# Editing a nanobody against a Peptostreptococcus metallophosphoesterase

The target is a metallophosphoesterase from Peptostreptococcus, possibly a single domain of the full protein. The site is formed mainly by two helical stretches and adjoining loop residues, where hydrophobic side chains lie beside acidic and other polar ones.

Target sequence: MIYITGDIHGWEGIGTRLSYSKNKTREKLNENDLLIVLGDFGVVWNGNKADNYWLDWLNNKPFTTLFIDGNHENFNLLNQYPIAKFKGGKVHKIRDNVLHLMRGEIFEIEGKSFFCMGGAESIDKVYRKENISWWKEELPNYRELTNGLESLSECNNKVDYILTHCFIKDFENSIFNRAYDNYLLDYFNDIKINVKYDKWFFGHYHKDLEYDEKHVCVYKKIIRLD

The binder is a 120-residue nanobody (VHH) with three binding loops, CDR1 to CDR3.

Starting nanobody: QVQLQESGGGLVQPGGSLRLSCAASGLTISNKTMSWYRQAPGKERELVATTSNSGGSTQYADSVKGRFTISRDNAKNTVSLQMNSLKPEDTAVYYCNLQLQLGSFPINYWGQGTQVTVSS

The predicted pose of the binder on its target:
Amino acid sequence: MIYITGDIHGWEGIGTRLSYSKNKTREKLNENDLLIVLGDFGVVWNGNKADNYWLDWLNNKPFTTLFIDGNHENFNLLNQYPIAKFKGGKVHKIRDNVLHLMRGEIFEIEGKSFFCMGGAESIDKVYRKENISWWKEELPNYRELTNGLESLSECNNKVDYILTHCFIKDFENSIFNRAYDNYLLDYFNDIKINVKYDKWFFGHYHKDLEYDEKHVCVYKKIIRLD
Amino acid sequence: QVQLQESGGGLVQPGGSLRLSCAASGLTISNKTMSWYRQAPGKERELVATTSNSGGSTQYADSVKGRFTISRDNAKNTVSLQMNSLKPEDTAVYYCNLQLQLGSFPINYWGQGTQVTVSS
């Protein structure tokens, strides 16, 4: 069974959201289950003992943890993990049971296709320090965007699910009452218009909200895909 | 990586024929627009023939209509240009092109080119 959740933001989100002993109303995930985190994972950040404790805690769970990247990841550390294949797409292997779904890849999981494109633009980057608390790699580069188009074209621009961190400009305008010109939001708008899919899940905005029947913002909820 | 490799160029007498081939790797051609371009010395690269993915729509430059035929073989991942009744003015480097586009994001891939020389 496939489960989806939004921004975790490191150890605190793991403890409050994923611990069964603290959240008894949630189904207990088993070895046949996958949990997909929609960016801002937060445990590939300092590269210290605390990060490794929580990566190992997740690794020891019976379920497999998958994540796409958000705009609050240490991309220097993330990009140093070995690349491997998982369900037809490329991942960074953080642990045997903790995998980063790489940008522009398509994964075949339980007979469903998943197009993944992590990243987002930070609106608070003026208050942060490059390569310490902010990285320019938070936005996909040209090669990663091209990989996405190549992957989608090989599937005739049709997938079952789309997983991203941020979404489109119209949605951001509806939440923030302002618009950023951001090439990633334009890229996602082109996907929305030109790609066929059943549902698109995204995080980033810290809301549990169905934008419409096909577009779902996820934060603290754990959604089971049927 | 996407790569296009042309072959079949050479020297031919006026009125002769050549068949160019372009082998693609890294992407399938079946849902892509494939084209042949040519560039003569001192001239700009010009479109020669195009075949779209939408059921065999083809277009030709006026200078080659009735003489050249573009075709594709999706199983072999190749596109070909049959060139008949060749003229000295057909002398050029011929380039294979694969076009990939999603909305406002166009990507063009080019081969290295193959020389066609029609001696007068």

Residues are numbered sequentially along each chain, not by an antibody scheme. Every structure here is modelled, and every statement about binding is a prediction from those models rather than a measurement. Each design is built on and compared with the baseline, the best design up to that point.

## CDR3 against the helices

The first design carries S104G, and the modelled interaction gets much weaker. In the baseline, Ser104 of CDR3 hydrogen-bonds to the target's Asp190 through both backbone and side chain. With glycine, the nanobody has no reliable placement on the target. Glycine lacks the hydroxyl and loosens the backbone, so it plausibly costs both a polar contact and the loop shape that presents it.

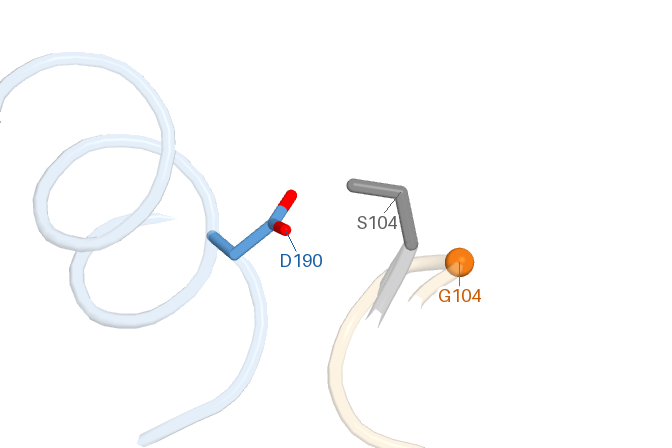
S104G overlaid on the baseline pose near Asp190, with the old side chain in gray, the new residue in orange and the target's residues in blue. The close-ups each come from a single predicted structure, whose polar contacts are dashed; the text goes by what most predictions agree on, which may be fewer bonds.

With L102I/G103E, the nanobody is far less likely to bind, by the model. Its Leu102 rests against the target's Leu149, Asp190, Ile191 and Asn194, while Gly103 only grazes Asp190 and Asn194. The variant finds no dependable pose. Isoleucine branches closer to the backbone and may fit poorly, and glutamate could be repelled by Asp190, but the two effects cannot be separated.

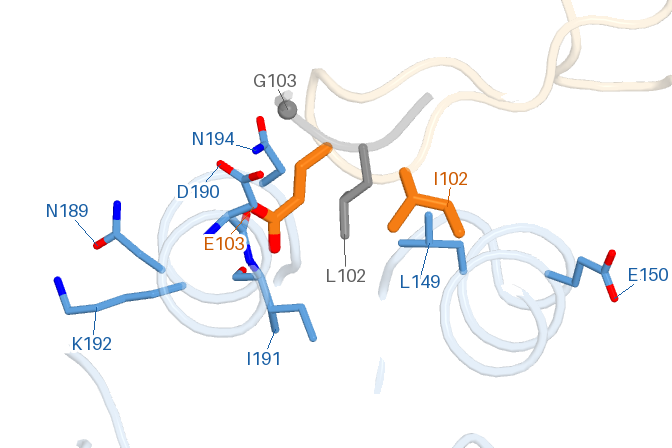
L102I/G103E overlaid on the baseline pose, with target residues including Leu149, Asp190, Ile191 and Asn194.

L100P/F105L makes the modelled interaction weaker. In the baseline, the binder's Leu100 lies against the target's Glu150, and its Phe105 against Leu149 and Tyr187. Where the new residues sit is uncertain. Proline restricts the backbone and leucine offers less surface than an aromatic ring, so either could be responsible.

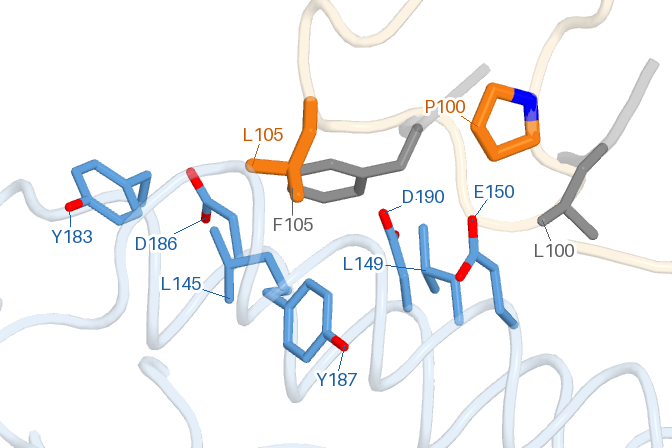
L100P/F105L, with target residues including Leu149, Glu150 and Tyr187.

The predicted interaction weakens sharply with L100M/Y109L. Both CDR3 positions face the target's Glu150, Leu100 by packing and Tyr109 by a hydrogen bond, and the variant cannot be placed with confidence. Leucine has no side-chain group to make that bond, and methionine is more flexible than the leucine it replaces. Either might matter.

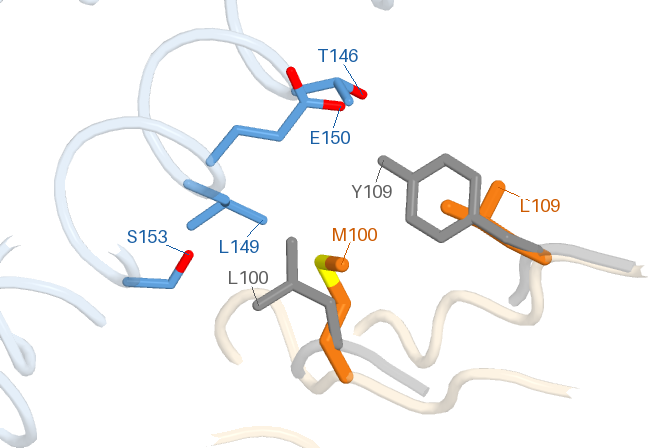
L100M/Y109L overlaid on the baseline pose beside the target's Thr146, Leu149, Glu150 and Ser153.

Next is F105Y/Y109S, which the model finds much less likely to bind. No trustworthy pose remains to show the new contacts. Tyrosine keeps the ring at binder position 105 but adds a hydroxyl near the target's Leu149 and Tyr187. Serine keeps a hydroxyl at 109, though probably on too short a side chain to reach the target's Glu150.

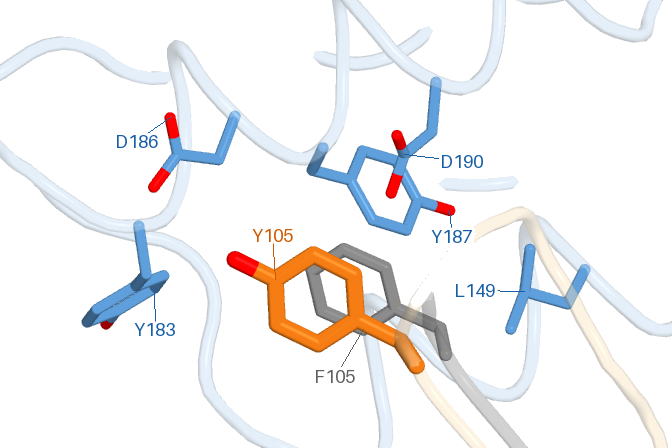
The F105Y edit, with target residues including Leu149, Tyr187 and Asp190.

## CDR1 and the flanks of CDR3

N31Y/Y109M leaves the modelled interaction far weaker. In the baseline, Asn31 of CDR1 hydrogen-bonds to the target's Asn156 and the backbone of Ser153. The variant's pose is unresolved. A bulky tyrosine may not fit there, and methionine cannot replace the hydroxyl that Tyr109 offers the target's Glu150. Losing Tyr109 is common to this design and the previous two, which is suggestive, although each includes another edit.

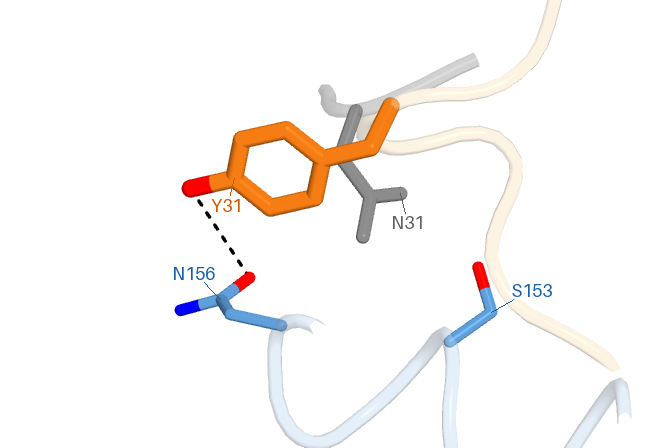
The N31Y edit beside the target's Ser153 and Asn156.

With Q99R/I107V, the modelled interaction gets stronger, and this design becomes the baseline. Position 99 of CDR3 makes no lasting target contact as either glutamine or arginine. Val107 lies against the target's Thr146 and Leu149 just as Ile107 does, so a slightly smaller hydrophobic side chain can fill that role. Added positive charge might suit the acidic site, but the contacts do not explain the gain, and neither edit can be credited alone.

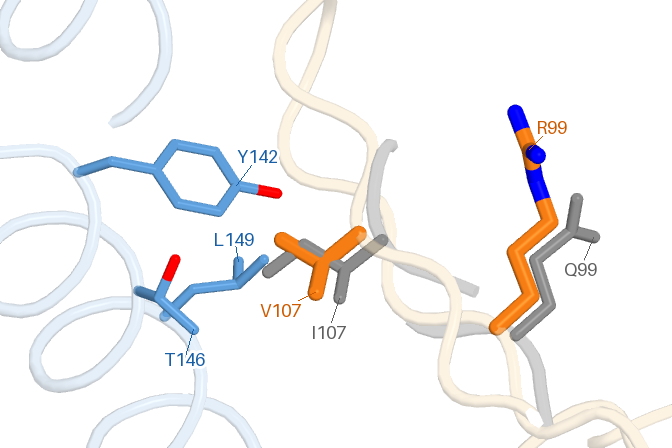
Q99R/I107V, with the target's Tyr142, Thr146 and Leu149.

L100T, made on this new baseline, is much less likely to bind, by the model. The binder's Leu100 now packs against both Leu149 and Glu150 of the target, whereas the threonine variant has no settled pose. Threonine is shorter and more polar, and probably cannot cover the same surface. The proline and methionine designs also fit a preference for leucine's shape, but only this one isolates the position.

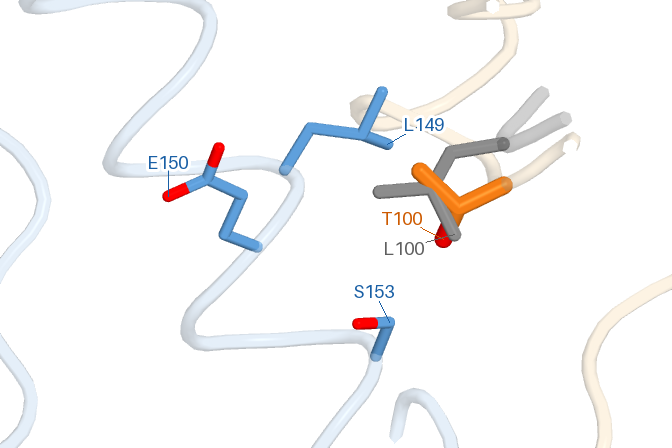
L100T overlaid on the baseline pose near the target's Leu149, Glu150 and Ser153.

For N31T, the modelled interaction is essentially unchanged. Thr31 hydrogen-bonds to the target's Asn156, as Asn31 does in the current baseline, which suggests that another small polar side chain can do this job. With no clear gain, the baseline keeps asparagine.

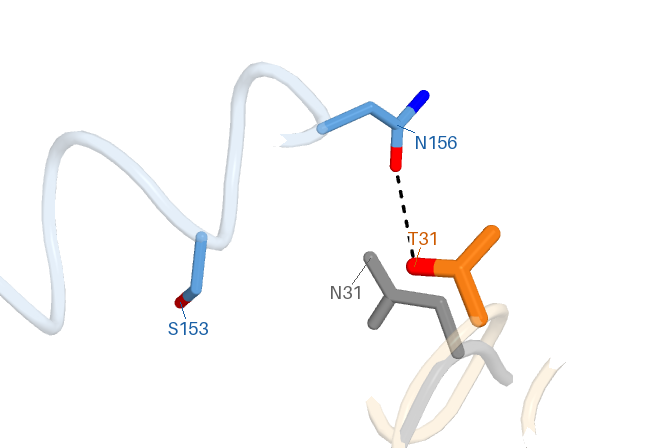
N31T beside the target's Ser153 and Asn156.

## The hydrophobic patch and the glutamates

The model makes L27F/F105V far less likely to bind. Leu27 of CDR1 leans on the target's Glu150 and Glu154, and in this baseline Phe105 of CDR3 spans the target's Tyr142, Leu145, Leu149 and Tyr187. No convincing pose emerges for the variant. A ring at 27 could crowd the helix, while valine at 105 could leave much of the hydrophobic patch uncovered.

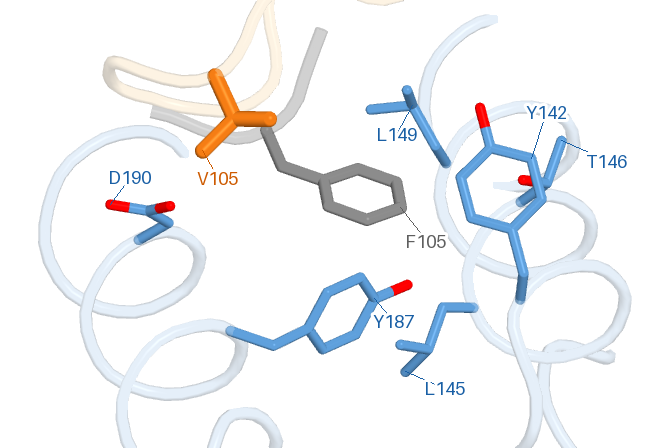
The F105V edit overlaid on the baseline pose, with target residues including Tyr142, Leu145, Leu149 and Tyr187.

A large drop in modelled strength follows K32R/F105L. In the baseline, Lys32 of CDR1 forms a salt bridge with the target's Glu154, and Phe105 covers the patch around Leu149. Arginine preserves the charge and leucine the hydrophobicity, yet the nanobody has no reliable pose. Shape seems to matter at one or both positions.

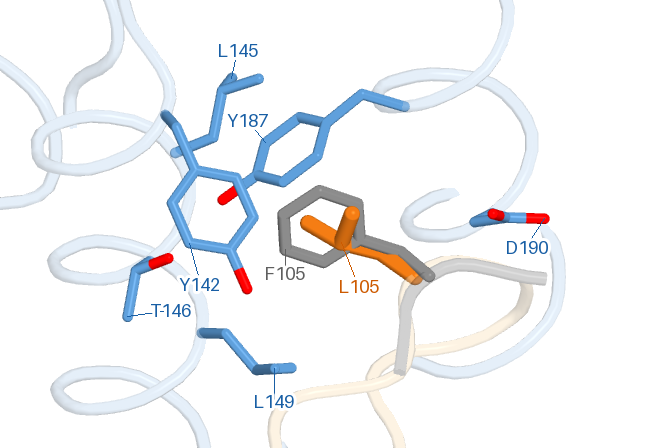
The F105L edit overlaid on the baseline pose, facing the target's Tyr142, Leu145, Leu149 and Tyr187.

F105P on its own makes the modelled interaction much weaker. The binder loses the ring that lies against the target's Tyr142, Leu145, Leu149 and Tyr187, and its placement becomes uncertain. Proline may also distort CDR3 next to Ser104. Together with the leucine, tyrosine and valine designs, this suggests that an entirely nonpolar aromatic ring suits the patch best.

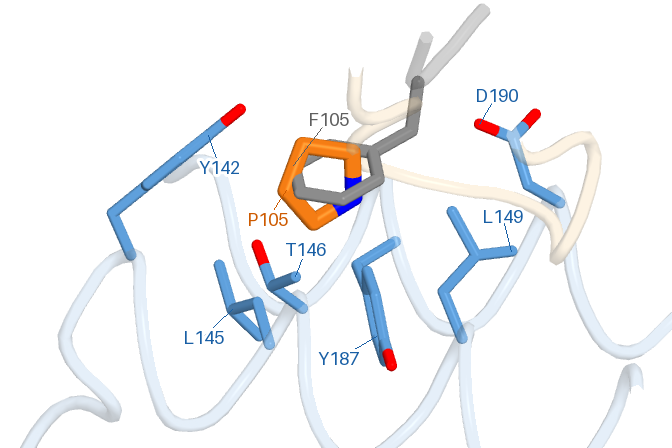
F105P overlaid on the baseline pose, with the target's Tyr142, Leu145, Leu149 and Tyr187 among the residues drawn.

By the model, K32R alone is far less likely to bind. The baseline's salt bridge from Lys32 to the target's Glu154 gives way to an unresolved pose. Arginine's longer, flat-ended side chain may not fit where lysine does, so matching the charge appears insufficient. This edit could also account for the K32R/F105L result, which therefore says little about leucine at 105.

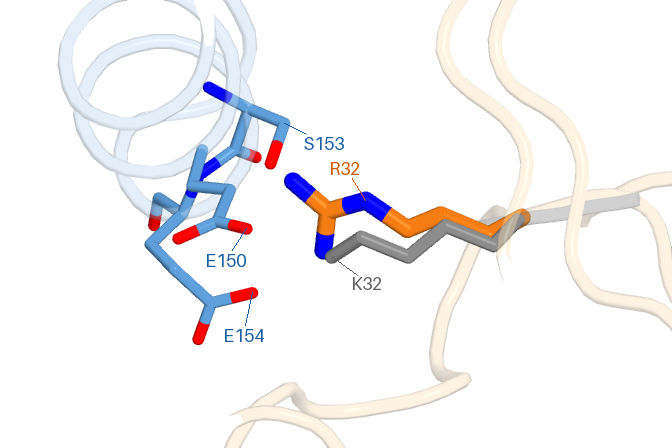
K32R overlaid on the baseline pose beside the target's Glu150, Ser153 and Glu154.

## CDR2 and the edge of CDR3

S54D/N108D strengthens the modelled interaction and becomes the baseline, with Q99R/I107V retained. Neither position 54 in CDR2 nor position 108 in CDR3 touches the target consistently, before or after the change, so the contacts offer no explanation. An indirect effect on loop shape is possible. The pair adds negative charge, which cautions against assuming that this acidic site simply favors a more positive binder.

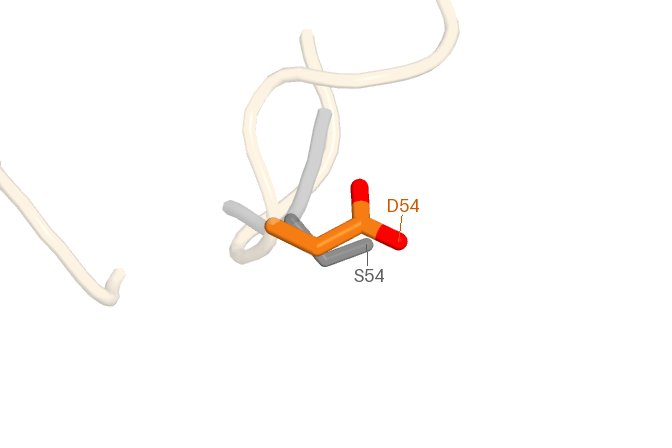
S54D/N108D, with no target residue close enough to be drawn.

With P106R, the nanobody is more likely to bind, by the model, and the edit is kept. Position 106 of CDR3 only brushes the target's Tyr142, whether as proline or arginine. Removing proline's constraint might help the neighboring Phe105 and Val107 settle, or the charge might act at a distance, but no new contact accounts for the gain.

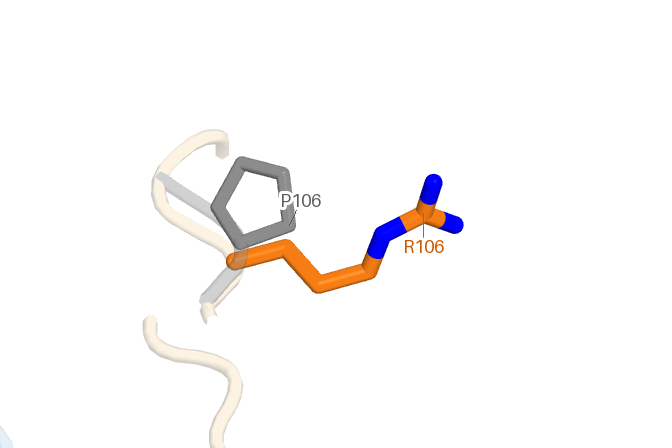
P106R, with no target residue near enough to appear.

## The resulting complex

The best design overall carries S54D/Q99R/P106R/I107V/N108D. It is far more likely to bind than the starting nanobody, by the model, although confidence in its predicted interface is only moderate.

Final nanobody: QVQLQESGGGLVQPGGSLRLSCAASGLTISNKTMSWYRQAPGKERELVATTSNDGGSTQYADSVKGRFTISRDNAKNTVSLQMNSLKPEDTAVYYCNLRLQLGSFRVDYWGQGTQVTVSS

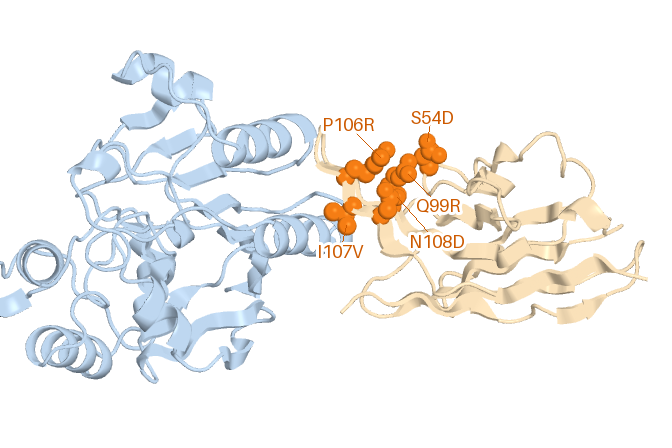
The whole final complex, with the target in pale blue, the binder in pale orange and the side chains that differ from the start as orange spheres.

## What this target wants from a binder

The predictions favor hydrophobic CDR3 side chains gathered around the target's Leu149. The binder's Leu100 also reaches the target's Glu150, Leu102 reaches Ile191 and Asn194, Phe105 reaches Tyr187, and a branched hydrophobic residue at 107, valine in the best design, reaches Thr146.

Around that core, they favor well-fitted partners for the target's acidic residues: Ser104 for Asp190, Tyr109 for Glu150 and Lys32 for Glu154. In CDR1, Leu27 packs against both glutamates, and Thr28, which is never varied, hydrogen-bonds to Glu154. Binder position 31 accepts asparagine or threonine opposite the target's Asn156.

The clearest edits to avoid are those that weaken the prediction on their own: S104G, L100T, F105P and K32R. Replacing the binder's Leu27, Leu102, Gly103 or Tyr109 also looks risky, though that evidence comes only from paired edits. The predictions favor preserving the main contacts, even against conservative swaps, and exploring positions that touch the target little or not at all, where most of the retained edits lie.